The target is a polyketide cyclase/dehydrase from Acidobacteriota.

Target sequence: MSTQTVTRAIESDFEPKLIYLKLVDVSLIPLWAPVFADKVERAHETTFHVTKGGDEFDMELFANESTLTVDYLREMANGKRGGAYIRVMPKPLGGSVVVMTVPVGPNTTSAQVATVLQQELEALIKLL

Starting binder sequence: SDAELFERLKGAQLYLMMKHDAEELSIDELAEMERKASVIEGQLEDLAEARPGDVDPEEVDEVLRNQRAFKAAVRERRAALQ

This is the structural model for those sequences.
Amino acid sequence: MSTQTVTRAIESDFEPKLIYLKLVDVSLIPLWAPVFADKVERAHETTFHVTKGGDEFDMELFANESTLTVDYLREMANGKRGGAYIRVMPKPLGGSVVVMTVPVGPNTTSAQVATVLQQELEALIKLL
Amino acid sequence: SDAELFERLKGAQLYLMMKHDAEELSIDELAEMERKASVIEGQLEDLAEARPGDVDPEEVDEVLRNQRAFKAAVRERRAALQ
Repeated sequence: MSTQTVTRAIESDFEPKLIYLKLVDVSLIPLWAPVFADKVERAHETTFHVTKGGDEFDMELFANESTLTVDYLREMANGKRGGAYIRVMPKPLGGSVVVMTVPVGPNTTSAQVATVLQQELEALIKLL
Repeated sequence: SDAELFERLKGAQLYLMMKHDAEELSIDELAEMERKASVIEGQLEDLAEARPGDVDPEEVDEVLRNQRAFKAAVRERRAALQ
């Protein structure tokens, strides 16, 4: 199997909870991750609907405020779940670190994904 | 600008690649994906030929190679379903 992952992180002076709240507001995703979403609407407590171009699909929001965990998940063609896995951590002297990990398939280079992840993390921080 | 266009093309390329990996796609959906991939390829070829000053030509060549490889992968998958 040639499945790999890419992880990127960004630091900020913002409180971890503020970042967590932006991440769980899934309607904001098009503002910081436009490569993957033109519009996002919360469909239910744990699901959201994504529109990109002519495509529509559902994803699951798995979030836990006490652990500052946010996963955006969907069922993949191979029957396994996959998506974006995000963790927010407090820094010892104030501020936060946001870490994002995504799986990478065989037709996508990790460098392309890493560049997009970095851009997304930078855009996310700018929403604050 | 040509730099802005190139960034949009890279994003569109990545989206299609990840969709191809993530989804079960019908013959008709793969045909549509191939058409979209061909449009991106043509625009990348135009950039490679024009060599605009605000875009790194080595990066354009690399992205174009990736696009051609991706389009071939889509064709192979479509053929396997026929």

All structures here are computed, and every binding outcome is a prediction drawn from them rather than a measurement.

Is K19H/E24V good or bad for predicted binding? The binder's Lys19 forms a salt bridge with the target's Asp55, and its Glu24 rests on the target's Ala77. The prediction is bad, so the starting design remains the running best. Val24 keeps its contact, but His19 only grazes the target's Asp55, Phe57 and Arg74. Shorter and mostly uncharged, histidine is probably a poor substitute in the salt bridge.

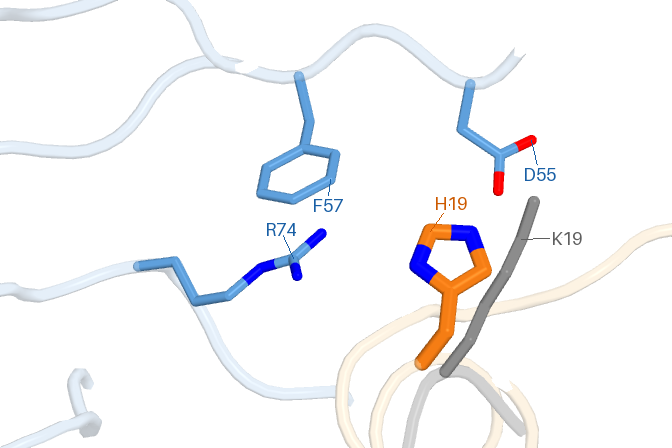
K19H near the target's Asp55, Phe57 and Arg74, with the old side chain gray, the new one orange and target residues blue. Here and below, any dashes link polar atoms that lie close in one sampled model; the description keeps to bonds found in a majority of the models.

Is the binder predicted to bind better with Y15F/A22V? Tyr15 lies against the target's Phe36, Lys52 and Asp55, hydrogen-bonding to the last, while Ala22 touches target Met76 and bonds backbone to backbone with Ala77. No, it is predicted to bind far worse, and no reliable pose emerges. The missing hydroxyl or the bulkier valine could be responsible.

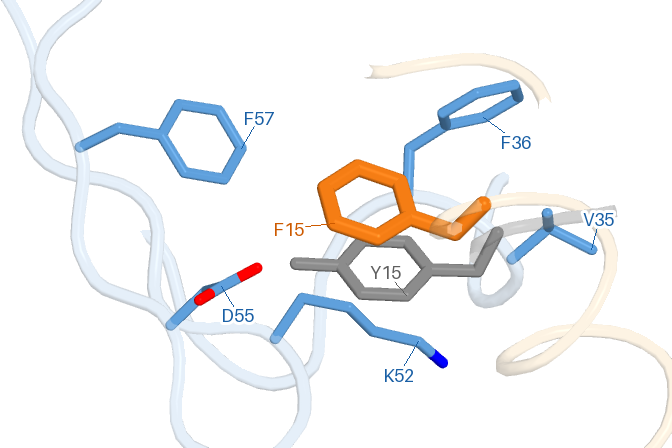
Y15F beside the target's Phe36, Lys52 and Asp55.

Is modelled binding tighter, looser or the same with A3E/E23Y/R77L? The binder's Ala3 and Arg77 make no lasting contact, but Glu23 forms a salt bridge with the target's Arg74. Modelled binding is looser. Tyr23 hydrogen-bonds to Arg74 and touches target Met76, which may not repay the lost charge pairing, though the other mutations could also matter.

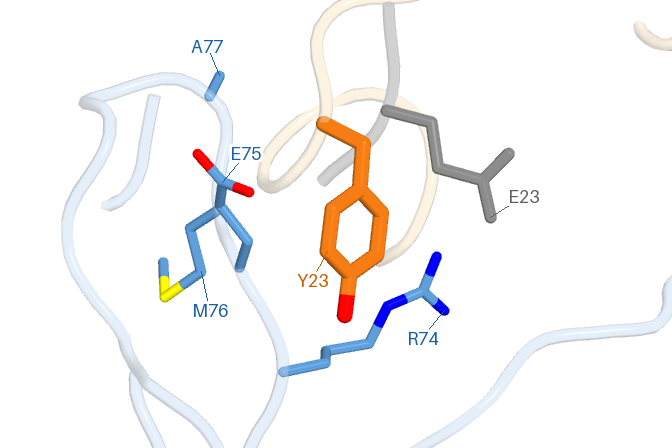
E23Y beside the target's Arg74 and Met76.

Can Y15W/M17L/E23T be regarded as beneficial? Tyr15 and Glu23 hold the target's Asp55 and Arg74, and Met17 sits on its Thr108. No, it is predicted to be highly detrimental, leaving the binder's placement uncertain. Disturbing two polar links at once is a plausible cause, but no single mutation can be blamed.

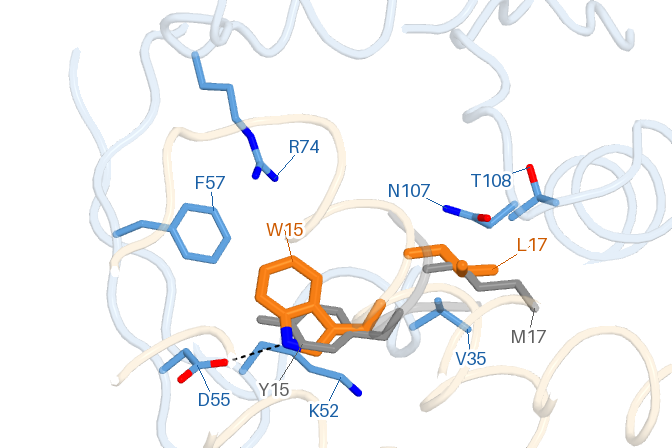
Y15W and M17L with the target's Lys52, Asp55 and Thr108.

How does predicted affinity change with L14V? Leu14 nestles against the target's Phe36, Val113 and Val116. Predicted affinity rises, and this design becomes the running best. Val14 touches the target's Phe36, Gln112 and Val116. The smaller hydrophobic side chain may let the binder's first helix settle more comfortably on this patch.

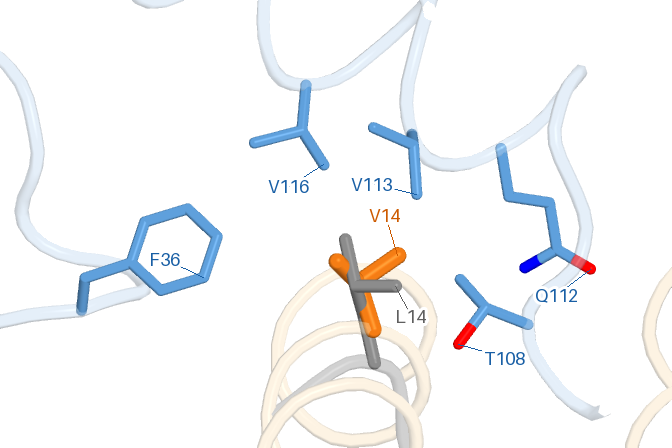
L14V among the target's Phe36, Gln112, Val113 and Val116.

What is the likely effect of E7K/K10Q? Glu7 hydrogen-bonds to the target's Gln119, and Lys10 just brushes its Gln112. A gain in binding is predicted, and both mutations join the running best. Lys7 leans on Gln119, while Gln10 lightly touches target Gln112 and Thr115. The binder's His20 now meets target Asn107, but its Gln13 loses a hydrogen bond to Gln112. These contacts do not clearly explain the gain.

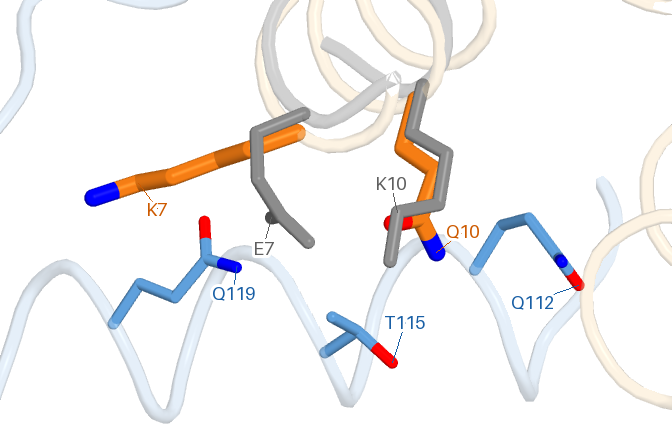
E7K and K10Q near the target's Gln112, Thr115 and Gln119.

Is H20L good or bad for predicted binding? His20 rests against the target's Asn107. The mutation is predicted to be neither, so the running best keeps histidine. Leu20 makes the same contact, suggesting that this spot does not depend on histidine's polar ring.

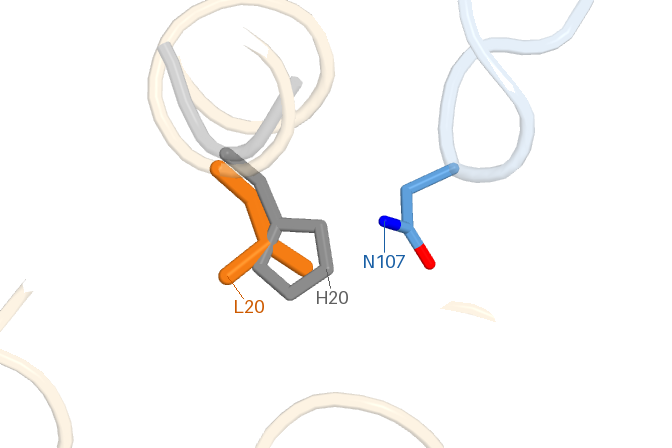
H20L next to the target's Asn107.

Is the binder expected to bind better with Q10F? Gln10 only skims the target's Gln112 and Thr115. No, predicted binding is worse. Phe10 lies against both and reaches target Val116, but the binder's Val14, Met17 and His20 each lose a contact. The ring may gain its place at the expense of the rest of the helix.

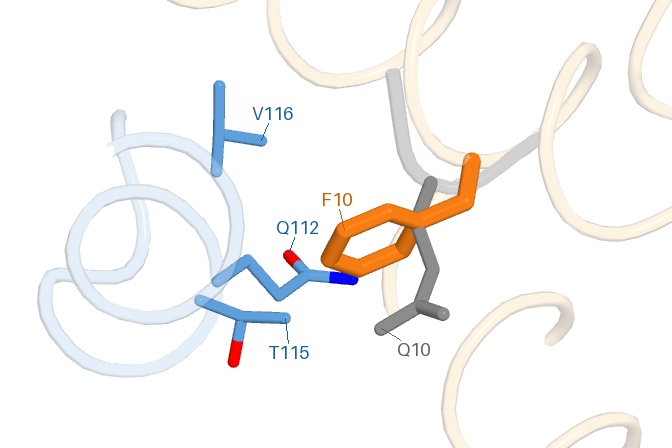
Q10F against the target's Gln112, Thr115 and Val116.

What is the verdict on K19Q: is predicted binding tighter, looser or the same? Lys19 pairs with the target's Asp55. The prediction is looser. Gln19 hydrogen-bonds to the target's Arg74 instead. Together with the histidine result, this suggests that a positive charge reaching Asp55 is what counts.

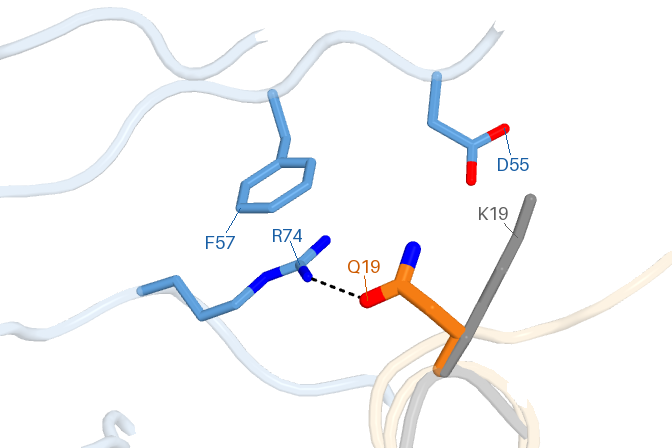
K19Q near the target's Asp55 and Arg74.

Is Q10F/M18F expected to be beneficial for engaging the target? Gln10 grazes the target's Gln112 and Thr115, and Met18 touches its Phe36 and Val102. No, it is computed to be detrimental. Phe10 sits as before, and Phe18 meets target Phe36, Phe57 and Arg74, while the binder's Lys7 and Val14 lose contacts. Q10F is unfavorable alone, so Phe18 may simply fail to rescue it.

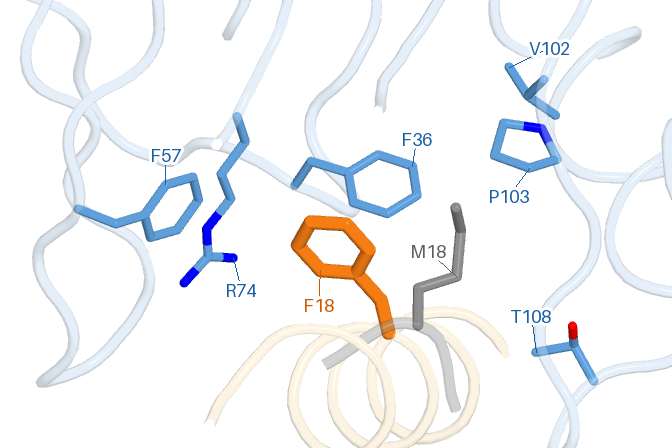
M18F among the target's Phe36, Phe57 and Arg74.

What happens to predicted affinity with G11S? Gly11 makes only faint contact with the target's Val35 and Val116. Predicted affinity falls sharply. Ser11 presses on Val35, perhaps crowding a close approach and placing a hydroxyl against a hydrophobic surface.

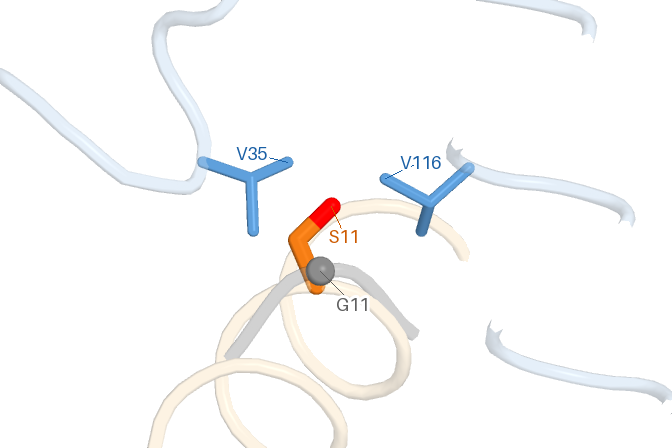
G11S by the target's Val35 and Val116.

What is D2G/Q10F/H20L likely to do? Asp2 has no stable contact, Gln10 skims the target's Gln112 and Thr115, and His20 touches its Asn107. No real change is predicted, and the running best stands. Phe10 and Leu20 keep those partners, and Val14 again loses contacts. The binder's Asp21 gains a hydrogen bond to the Asn107 backbone, as it does with H20L alone, possibly offsetting the cost of Phe10.

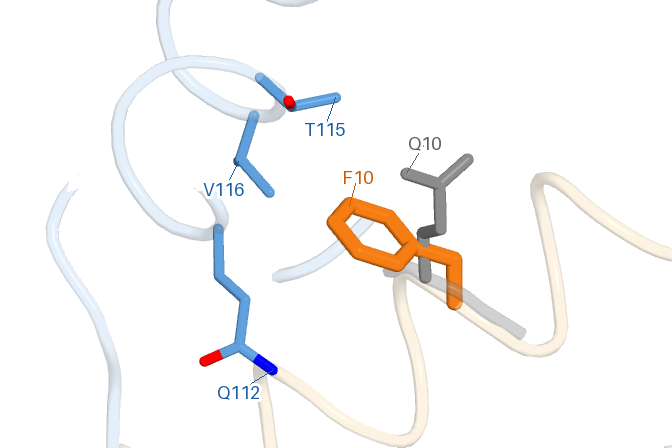
Q10F with the target's Gln112, Thr115 and Val116.

Is Q10F/M18F/A22G good or bad for modelled binding? Gln10 lies near the target's Gln112 and Thr115, Met18 on its Phe36 and Val102, and Ala22 on its Met76 and Ala77. The combination is predicted to be bad. Phe18 now meets target Phe36, Thr108 and Val113, and Gly22 keeps only the backbone bond to Ala77. Lys7 and Val14 lose the same contacts as with Q10F/M18F, so the rings are the likelier problem.

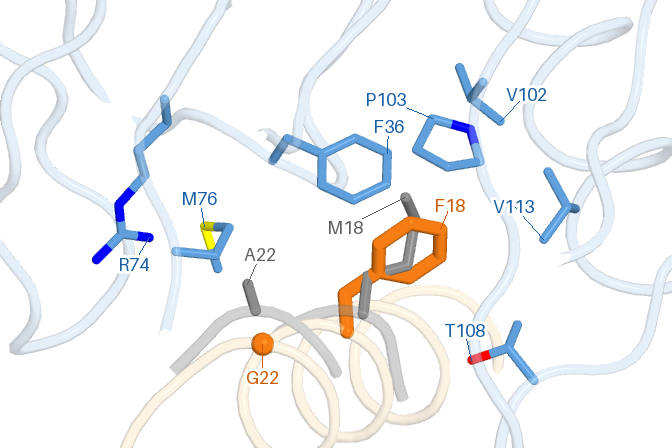
M18F and A22G with the target's Phe36, Met76, Thr108 and Val113.

Is the binder predicted to bind better with K7L/A22G/A73L? Lys7 touches the target's Gln119, Ala22 its Met76 and Ala77, and Ala73, on the third helix, its Asn107. Yes, predicted binding is better, and all three mutations enter the running best. The leucines keep those partners, Gly22 retains the backbone bond, and the binder's Asp21 trades a hydrogen bond to target Gly105 for bonds to Asn107. A snugger fit on that loop may explain the gain, though no one mutation can be credited.

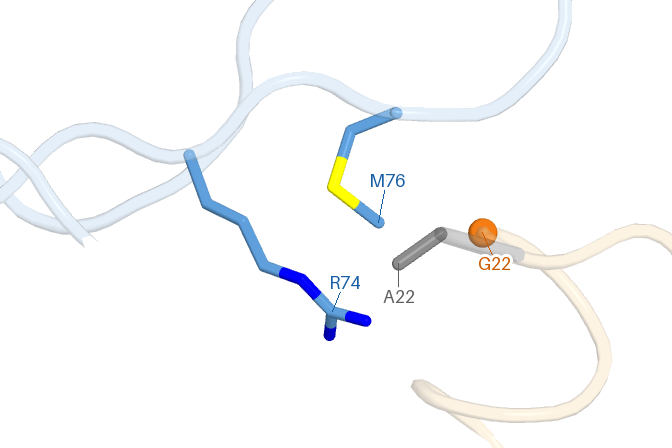
A22G near the target's Arg74 and Met76.

Does G11M make computed binding tighter, looser or no different? Gly11 sits just within reach of the target's Val35 and Val116. Modelled binding is looser. Met11 contacts target Val35 and Gln119. With both a small polar and a long hydrophobic replacement losing ground, there is probably little room for a side chain here.

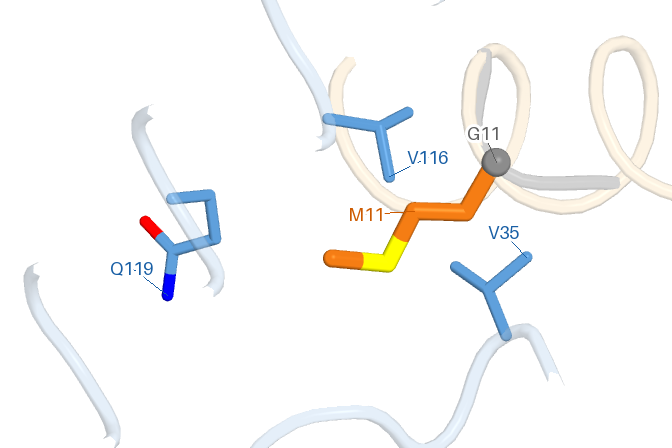
G11M among the target's Val35, Val116 and Gln119.

Can D21H be considered beneficial? Asp21 touches the target's Gly105 and hydrogen-bonds to both the backbone and side chains of its Asn107 and Thr108. No, it is predicted to be severely detrimental, with no trustworthy pose. A compact carboxylate can accept several hydrogen bonds from a loop, an arrangement that histidine's ring probably cannot reproduce.

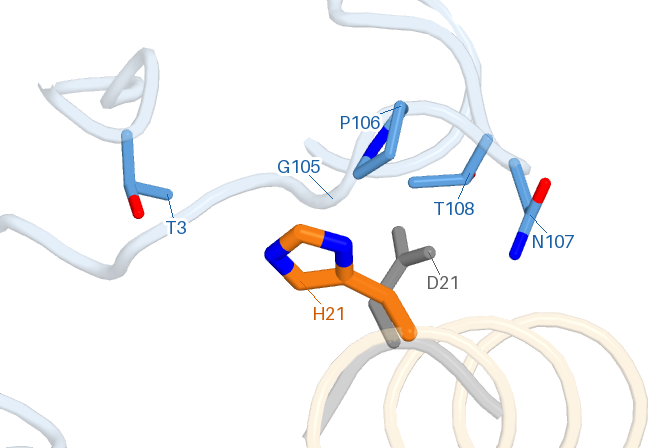
D21H at the target's loop from Gly105 to Thr108.

How does Y15F change predicted affinity? Tyr15 rests on the target's Val35 and Lys52 and hydrogen-bonds to its Asp55. Predicted affinity falls. Phe15 still lies against target Lys52 and touches Phe36, but it has no hydroxyl for Asp55, which points to that bond as the likely loss.

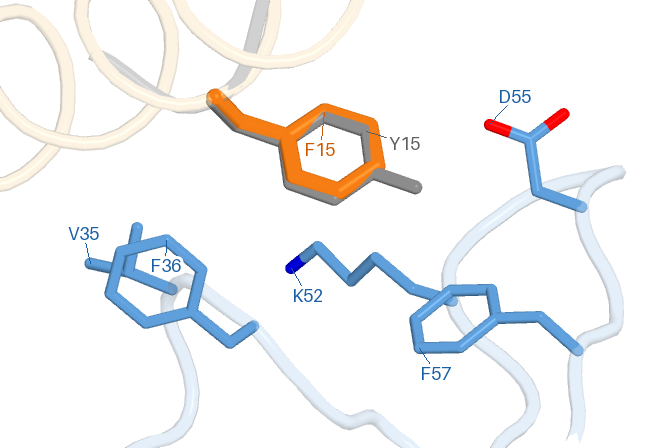
Y15F with the target's Val35, Phe36, Lys52 and Asp55.

The best design overall differs from the start by E7L/K10Q/L14V/A22G/A73L. It is predicted to bind far better, with a confidently modelled interface.

Final binder sequence: SDAELFLRLQGAQVYLMMKHDGEELSIDELAEMERKASVIEGQLEDLAEARPGDVDPEEVDEVLRNQRAFKALVRERRAALQ

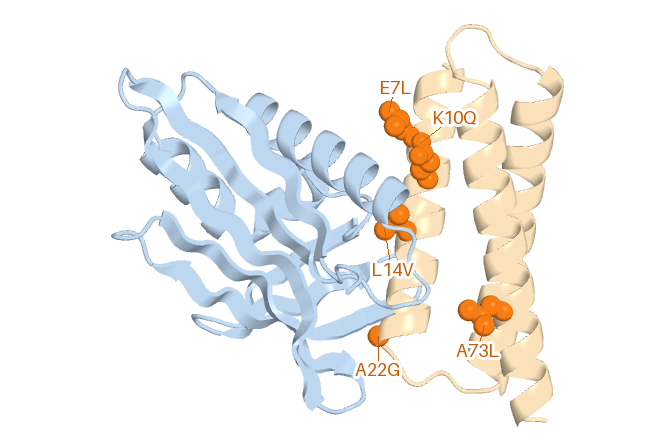
The final complex, with the target pale blue, the binder pale orange and the side chains that differ from the start as orange spheres.

For this target, the predictions favor a closely fitting helix held by specific polar links. The binder's Asp21 grips the target's Asn107 and Thr108, its Tyr15 and Lys19 offer a hydroxyl and a positive charge to target Asp55, and its Glu23 pairs with target Arg74. Position 22 stays small and bonds through its backbone to target Ala77.

Along the helix, the predictions prefer glycine at 11 and a compact valine at 14, facing the target's Val113 and Val116, with Met17 and Met18 on its Thr108. Leu7, Gln10 and Leu73 suit the target's Gln119, Gln112 and Asn107, although each arrived with other mutations, and position 20 accepts histidine or leucine. The predictions argue against breaking the polar links or adding a side chain at 11, and no design with phenylalanine at 10 or 18 improves on the running best.